# Designing an antibody Fv against the XerD core-binding domain

The site on the core-binding domain of the tyrosine recombinase XerD from Caulobacter vibrioides poses a mixed chemical problem. Its helices and loops set hydrophobic side chains beside charges and exposed backbone, so a binder must bury nonpolar surface without stranding polar groups. All structures and binding outcomes here are computed, not measured.

Target sequence: SQGEAWADAFLEMMAVERAAARNTLTAYGKDLEDARGFLSRSGHDLHDADAETIEAYFQDLGARGLSPATAARRRSAVRQFYRFVL

Starting Fv: VH: QVELVQSGAEVKKPGESLKISCKGSGYTFTRYAMGWVRQAPGKGLEWMGIIFPDDSETRYSPSFQGQVTISADKSISTAYLQWSSLKASDTAMYYCATMPGTQRYLKYWGQGTLVTVSS VL: DIALTQPASVSGSPGQSITISCTGTSSDVLAFNSISWYQQHPGKAPKLMIYDVSKRPSGVSNRFSGSKSGNTASLTISGLQAEDEADYYCSSHPVGGKPIVFGGGTKLTVL

Folding the sequences together gives this model.
């Protein structure tokens, strides 16, 4: 899908242009997959989610039992992804 | 509802400076990128560049890099387009337009600012 | 770099369907996943008609539809009306912080 292609392009940019460590790439990959799982419940993916849906995802992260650090990292990964796409 | 209001038309001479503005309302200014589009008389749309108001990151089309300055003051929800020395070829209509934070299109447009540069 | 080519003009009679093409270079396939279309009446700001190839914003008539095949996007207007007479621009926004690209525009005349 287009959302998958954008996510792959973002992770490639992180690896090549920003020299991100393997652990960072793995974590961001999982963070983007978590977001894609949430979006798919309403028939969306990363490429066609609107801002309100992404905000709902961020609220969902806050409602789960994730550590604050994990929730913050997932928000950061998704925010950095969209800055790359724009 | 979302509204982008641009400053009024300008008549200038070559060599003069100019700063035009675009004020956004009805949305969270720092969540949307603001772009600038030029349209010379009788011509098509040209992308100039974009600013992300939350951290002031700017990106310019190669044709406009070094030719204009894009800036924003997020405390008053306003973006700016600025020339240090206008040329006659800068005569055009200038539009501001927003992109939603997750979507790649220009959804809301200002009414345009006509800039006329003549000797 | 991507360039978007549109016909300079198209025309149609009221009630007909017309299609405006927008063809990009073959070297940037990802750029063609985010094509949008803008309508511009004389003296007015452009208005978003289609985004993400085929999606319509709220308030845009379902007479407007979009599609793509390979590196060619198409805007189709059915049931043509006098008010559809305007300039139409396609655009693409390649990922990775690259500049937005507009097509040269197509003048639609309703005869």
């Amino acid at each position: 899908s287009q959302g998958e292609a954008w996510a792959d392009a973002f992770l490639e940019m992180m690896a090549v242009e920003r020299a991100a460590a393997r652990n960072t790439l793995t974590a961001y990959g999982k963070d983007l997959e978590d977001a894609r799982g949430f979006l798919s419940r309403s028939g969306h993916d990363l490429h066609d989610a609107d801002a309100e849906t992404i905000e709902a995802y961020f609220q969902d992260l806050g409602a789960r039992g994730l550590s604050p650090a994990t929730a913050a990292r997932r928000r950061s990964a998704v925010r950095q992804f969209y800055r790359f796409v724009l | 509802q979302v509204e982008l209001v641009q400053s009024g038309a300008e008549v200038k001479k070559p060599g003069e400076s100019l700063k035009i503005s675009c004020k956004g309302s009805g949305y969270t200014f720092t969540r949307y990128a603001m772009g600038w589009v030029r349209q010379a008389p009788g011509k098509g749309l040209e992308w100039m560049g974009i600013i992300f108001p939350d951290d002031s990151e700017t990106r310019y089309s190669p044709s406009f890099q070094g030719q204009v300055t894009i800036s924003a003051d997020k405390s008053i929800s306003t973006a700016y387009l600025q020339w240090s020395s206008l040329k006659a070829s800068d005569t055009a209509m200038y539009y501001c337009a927003t992109m939603p934070g997750t979507q790649r299109y220009l959804k809301y447009w200002g009414q345009g600012t006509l800039v006329t540069v003549s000797s | 770099d991507i360039a978007l080519t549109q016909p300079a003009s198209v025309s149609g009679s009221p009630g007909q369907s017309i299609t405006i093409s927008c063809t990009g270079t073959s070297s940037d396939v990802l750029a063609f996943n985010s094509i949008s279309w803008y309508q511009q009446h004389p003296g007015k700001a452009p208005k978003l008609m289609i985004y993400d190839v085929s999606k319509r914003p709220s308030g845009v008539s379902n007479r407007f539809s979009g599609s793509k095949s390979g590196n060619t996007a198409s805007l189709t207007i059915s049931g043509l009306q006098a008010e559809d007479e305007a300039d139409y621009y396609c655009s693409s926004h390649p990922v990775g912080g690259k500049p937005i690209v507009f097509g040269g525009g197509t003048k639609l005349t309703v005869l």

Binder residues carry H: for the heavy chain or L: for the light chain, and target residues have no prefix. Numbering runs sequentially along each chain. Each mutant is made from and compared with the baseline, the best design so far.

## H:M34F+H:P100D+H:R104V+L:S34V

In the starting Fv, H:R104 lies against W6, V85 and L86. H:P100 grazes L86, L:S34 grazes W6, and H:M34 has no consistent contact. Introduced together, the substitutions give a greatly improved predicted affinity, and this mutant becomes the baseline.

Both new valines pack against W6, while H:F34 stays off the target. H:D100 hydrogen-bonds to the A51 backbone despite lying near the like charge of D50, and L:G97 gains a backbone hydrogen bond with F84. Compact nonpolar groups plausibly suit the W6 indole, but no substitution can be credited individually.

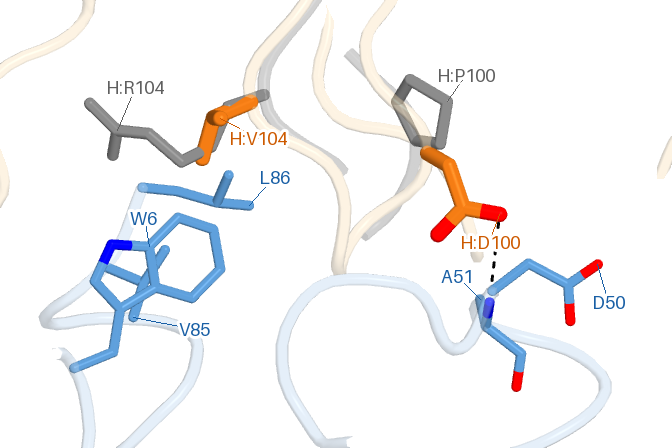
H:R104V and H:P100D near W6, D50, A51, V85 and L86, with old side chains gray, new ones orange and target residues blue. Here and below, any dashes link polar atoms that lie close in one sampled model; the discussion ignores those that don't recur across predictions.

## H:R31D+H:T102L+L:P99V

H:R31 forms a salt bridge with E55. H:T102 hydrogen-bonds to the backbone of A49 and A51 and touches D50, I54 and Y82, while L:P99 has no stable partner. The mutant is predicted to bind far less strongly than the baseline.

It cannot be placed reliably on the target. Aspartate facing E55 may replace attraction with repulsion, although the other substitutions could contribute.

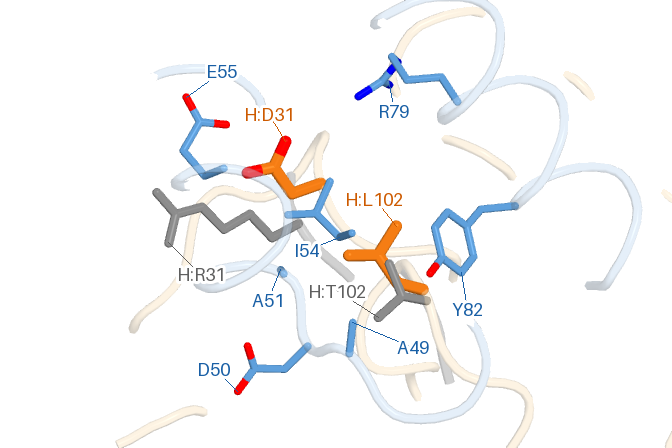
H:T102L and H:R31D with A49, A51, I54, E55 and Y82.

## H:E57Y+H:Q103M+L:V34Y

H:E57 pairs with R83, H:Q103 hydrogen-bonds to the backbone of H47 and A49, and L:V34 rests against W6. Relative to the baseline, this combination is expected to be detrimental to binding.

H:Y57 packs against R83, H:M103 meets D48 and D50, and L:Y34 hydrogen-bonds to Q2 and W6. H:D54 switches its salt bridge from R83 to R79. The new contacts may not repay the lost backbone bonds and weaker charge pairing around R83.

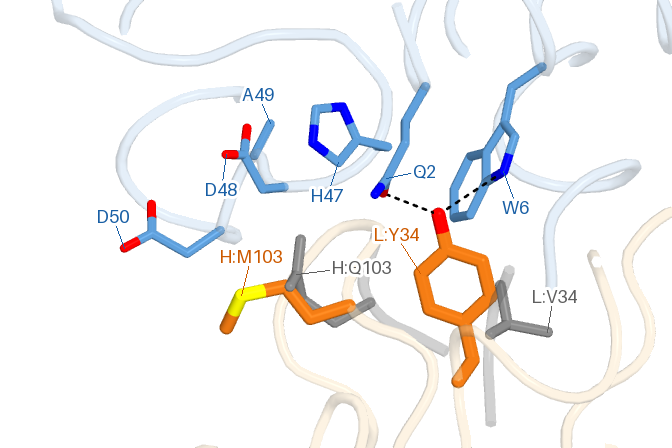
H:Q103M and L:V34Y with Q2, W6 and the H47–D50 loop.

## H:R31S+H:R59L+L:G97D

H:R31 pairs with E55, H:R59 hydrogen-bonds to the backbone of R83 and L86, and L:G97 bonds backbone to backbone with F84. With these substitutions, predicted affinity is severely compromised.

No dependable binding geometry emerges. Removing the arginines may cost polar anchors, and aspartate may disfavor a loop shape that glycine allows.

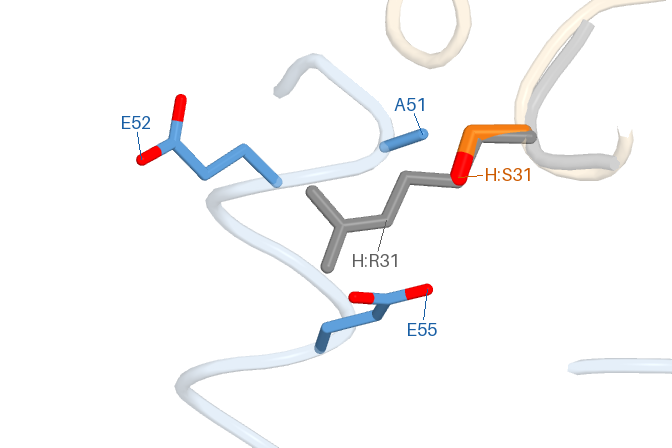
H:R31S laid onto the baseline pose beside A51, E52 and E55.

## H:F52Y+H:D55Y+H:R59F

These positions surround R83: H:F52 packs against it and L86, H:D55 pairs with its charge, and H:R59 bonds to its backbone. The mutant is predicted to bind much less strongly.

The modelled complex is too uncertain to show new contacts. Aromatic rings are presumably poor replacements for the charged groups that hold this helix end.

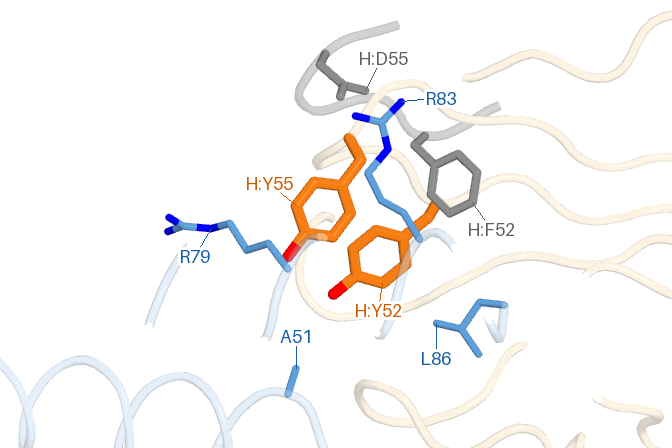
H:F52Y and H:D55Y with A51, R79, R83 and L86.

## H:F52Y

On its own, H:F52Y adds just a hydroxyl to the ring that meets R83 and L86. It is predicted to be very detrimental to binding relative to the baseline.

Again the Fv has no reliable placement. The ring may occupy a snug space with neither room nor a partner for a hydroxyl. This substitution could account for the preceding result, leaving the effects of H:D55Y and H:R59F unresolved.

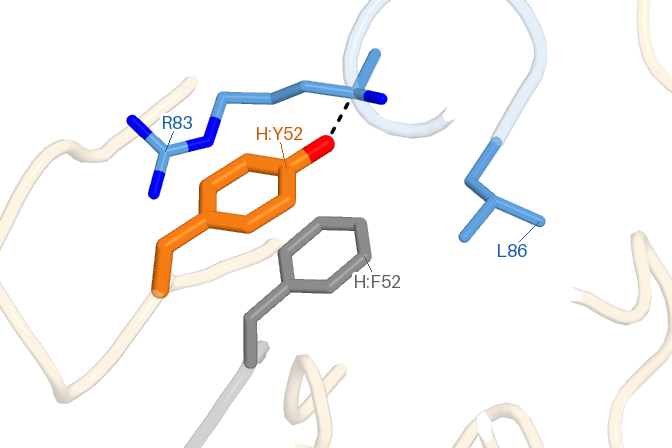
H:F52Y beside R83 and L86.

## H:T102W

H:T102 bonds to the backbone of A49 and A51 and lies against I54 and Y82. Introduced into the binder, H:T102W lowers the predicted affinity.

Tryptophan reaches I54, R79 and Y82, but the threonine's hydrogen bonds disappear, and H:Q103 shifts its backbone partner from A49 to D48. The rigid indole may be too bulky to sit here without displacing the loop.

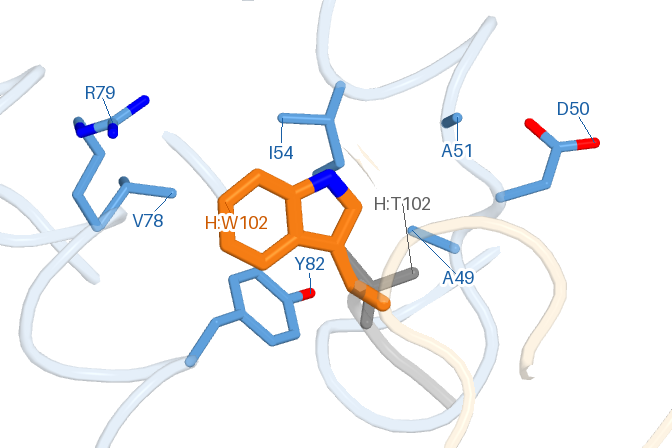
H:T102W with A49, A51, I54, R79 and Y82.

## H:R31F

H:R31 packs against E55 and pairs with its charge. The H:R31F mutant is predicted to bind more strongly, and it becomes the baseline.

The phenyl ring contacts A51, I54, E55, F58 and Y82. Elsewhere, H:Y32 gains A51, H:F52 gains Y82 and H:D54 adds a salt bridge to R79, while H:D100 and H:T102 lose some contact around D50 and A51. Covering this nonpolar patch appears to be worth more than the E55 salt bridge, which must compete with water.

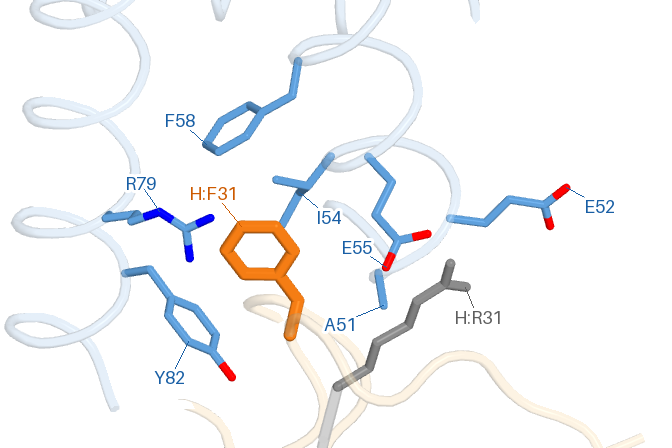
H:R31F with A51, I54, E55, F58 and Y82.

## H:T28E

H:T28 hydrogen-bonds to E55. Relative to the new baseline, H:T28E is expected to be highly detrimental to binding.

The glutamate only brushes E55. A hydrogen-bond donor has become a carboxylate facing another carboxylate, so repulsion and the lost bond are a reasonable explanation.

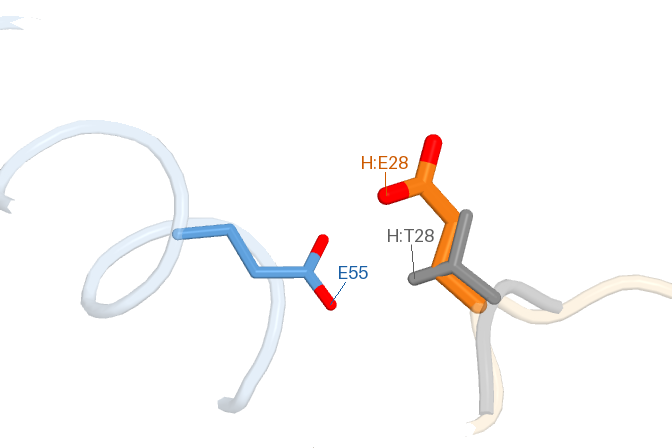
H:T28E beside E55.

## H:T30K+H:D54W+H:G101Q

H:T30 grazes A51 and E55, and H:D54 pairs with R79 and R83. H:G101 skims the A49–A51 stretch, I54, Y82 and L86. Together, the substitutions sharply reduce the computed affinity.

Neither H:K30 nor H:W54 keeps a consistent contact. H:Q101 packs against A51, while H:F31 leaves I54, F58 and Y82 and picks up E52. Beyond the lost salt bridges, adding a side chain at H:101 may push the phenyl ring off its patch.

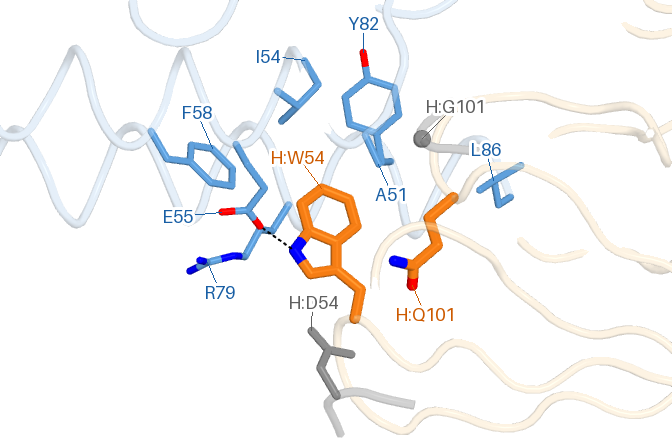
H:G101Q and H:D54W with A51, I54, F58, R79 and Y82.

## H:A33Y

H:A33 makes only glancing contact with Y82 and L86. The H:A33Y mutant is expected to bind less strongly than the baseline.

Tyrosine packs against both residues, and L:L30 gains contact with W6. These added contacts do not explain the decline.

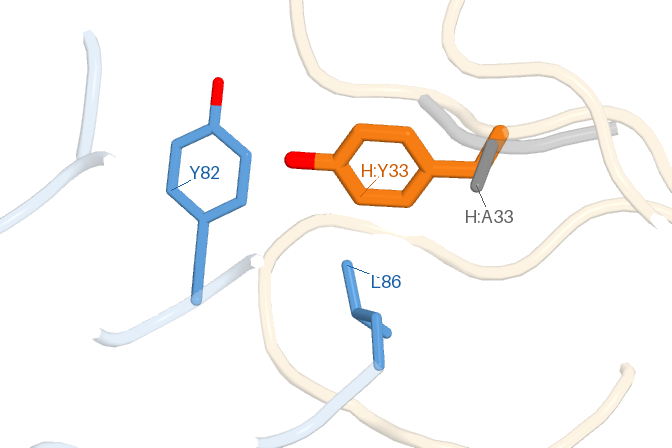
H:A33Y beside Y82 and L86.

## H:F31V+H:F52D+H:Q103Y+L:N33H

H:F31 covers the patch around I54 and F58, and H:F52 meets Y82, R83 and L86. H:Q103 lies along D48–D50, and the L:N33 backbone bonds to Q2. This set is predicted to be very harmful to binding relative to the baseline.

No trustworthy pose results. Losing both phenyl rings, one of them to a charged group, plausibly undoes the packing around Y82, though the effects cannot be separated.

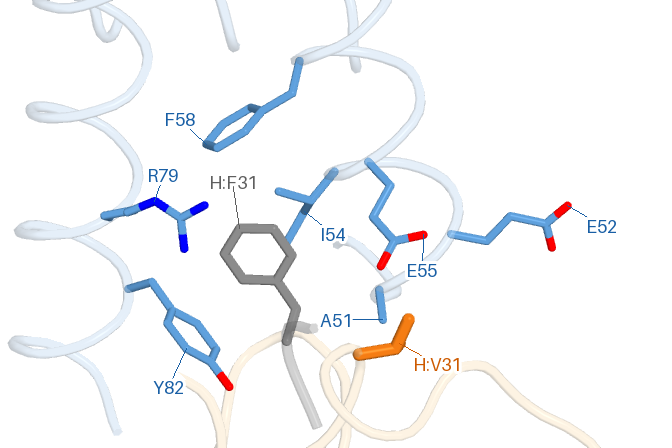
H:F31V laid onto the baseline pose with I54, E55, F58 and Y82.

## H:F31E+H:D55Y+L:V34M

H:F31 occupies the nonpolar patch beside E55, H:D55 pairs with R83, and L:V34 touches W6. Introduced together, these substitutions leave predicted affinity greatly compromised.

The binding geometry is unresolved. Glutamate would bring charge onto hydrophobic surface next to E55, and tyrosine would remove a salt bridge, so either may contribute.

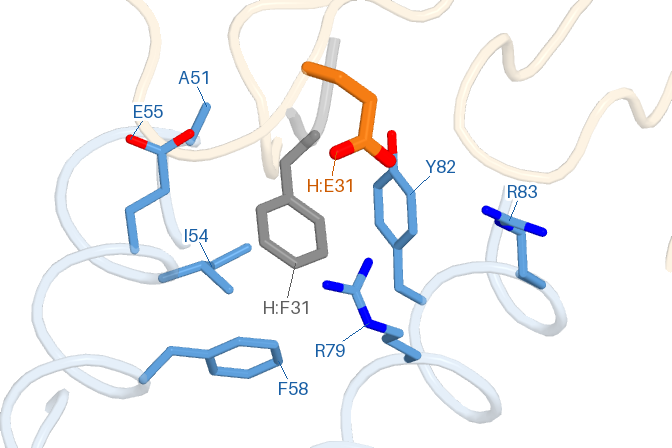
H:F31E laid onto the baseline pose with I54, E55, F58, Y82 and R83.

## H:F31L+H:V104R+L:H93G

H:F31 lies against I54, F58 and Y82, and H:V104 against W6 and L86. L:H93 touches L86 and bonds to its backbone. The mutant is predicted to bind far less strongly.

Its contacts cannot be assigned with confidence. Restoring arginine while removing the histidine side chain may disrupt the fit around L86, and leucine may cover less of the patch than phenylalanine does.

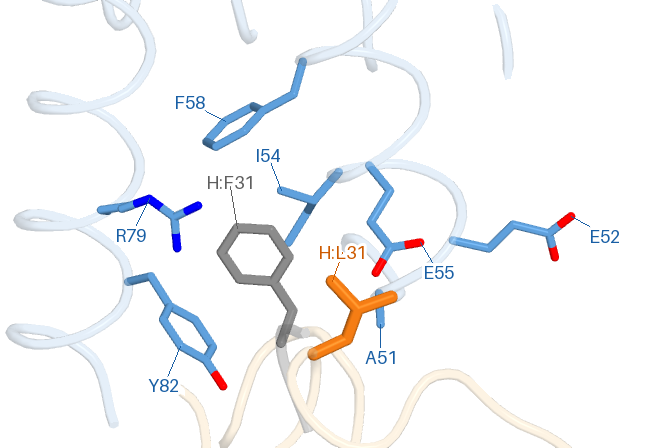
H:F31L laid onto the baseline pose with A51, I54, F58 and Y82.

## H:M99Y+H:T102L+L:K98R

H:M99 and L:K98 only graze L86. In this baseline, H:T102 bonds to the backbone of L46, D48 and A49 and touches V85. The combination is expected to be beneficial for binding, and it becomes the baseline.

H:L102 nestles among L46, A49, I54, F81, Y82 and V85 while keeping its main-chain bond with A49. H:Y99 packs against L86, the H:A33 backbone gains a bond to Y82, and L:R98 has no stable contact.

Leucine seems to fill a hydrophobic pocket that threonine underfills and tryptophan fits poorly, though its contribution is not isolated. H:T102L also appears in the much poorer mutant with H:R31D and L:P99V, which suggests that those partners, or the earlier background, cause that loss.

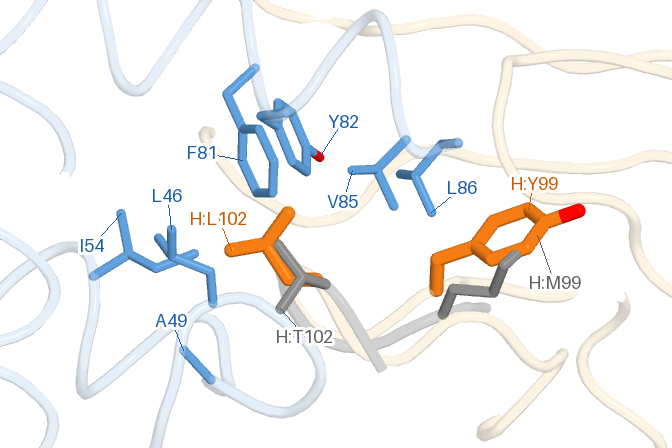
H:T102L and H:M99Y with L46, I54, F81, Y82, V85 and L86.

## H:F31I+H:E57W+L:G96V

H:F31 contacts A51, I54, F58 and Y82, H:E57 pairs with R83, and L:G96 makes main-chain bonds with F84 and V85. With these substitutions, expected affinity falls far below the baseline's.

H:I31 retains I54 and F58 but loses Y82. H:W57 and L:V96 merely pack against R83 and F84, respectively. H:D54 loses its R83 salt bridge, and H:A33 its bond to Y82. Added bulk apparently cannot replace these polar interactions.

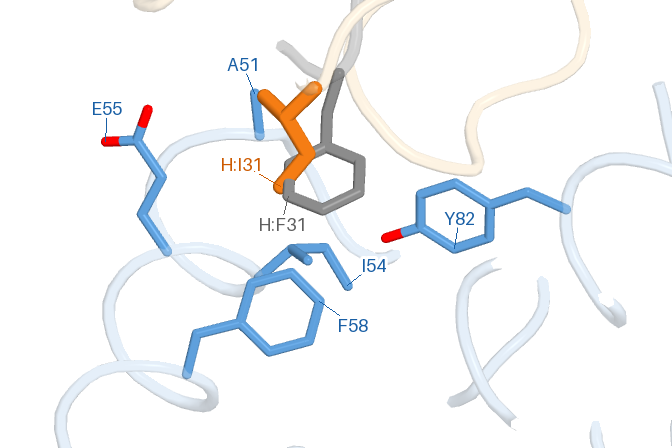
H:F31I with A51, I54, E55, F58 and Y82.

## The resulting design and what the target wants

The best design carries H:R31F+H:M34F+H:M99Y+H:P100D+H:T102L+H:R104V+L:S34V+L:K98R. It is predicted to bind far better than the starting Fv, through a confidently modelled interface.

Final Fv: VH: QVELVQSGAEVKKPGESLKISCKGSGYTFTFYAFGWVRQAPGKGLEWMGIIFPDDSETRYSPSFQGQVTISADKSISTAYLQWSSLKASDTAMYYCATYDGLQVYLKYWGQGTLVTVSS VL: DIALTQPASVSGSPGQSITISCTGTSSDVLAFNVISWYQQHPGKAPKLMIYDVSKRPSGVSNRFSGSKSGNTASLTISGLQAEDEADYYCSSHPVGGRPIVFGGGTKLTVL

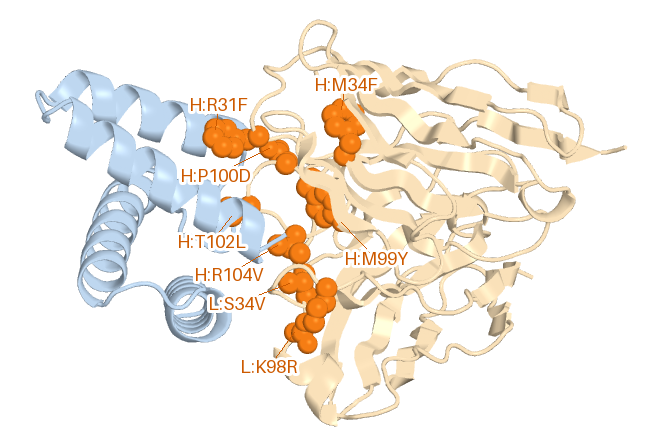
The whole final complex, with the target pale blue, the binder pale orange and side chains that differ from the start as orange spheres.

The predictions favor nonpolar side chains fitted to the surface around Y82. Phenylalanine at H:31, reaching I54 and F58, and phenylalanine at H:52 are each supported by a single substitution. Support comes only from combinations for leucine at H:102 in the pocket by F81, tyrosine at H:99 against L86, and valines at H:104 and L:34 against W6.

Around that core, they favor keeping the polar anchors: acidic H:D54, H:D55 and H:E57 around R83, H:R59 and H:Q103 on target backbone, and L:G96 and L:G97 at F84. They argue against an acid at H:28 facing E55, a hydroxyl on the H:52 ring, and large aromatics at H:33 or H:102. With less certainty, they also discourage adding a side chain at H:101 or trading the R83 salt bridges for aromatic bulk.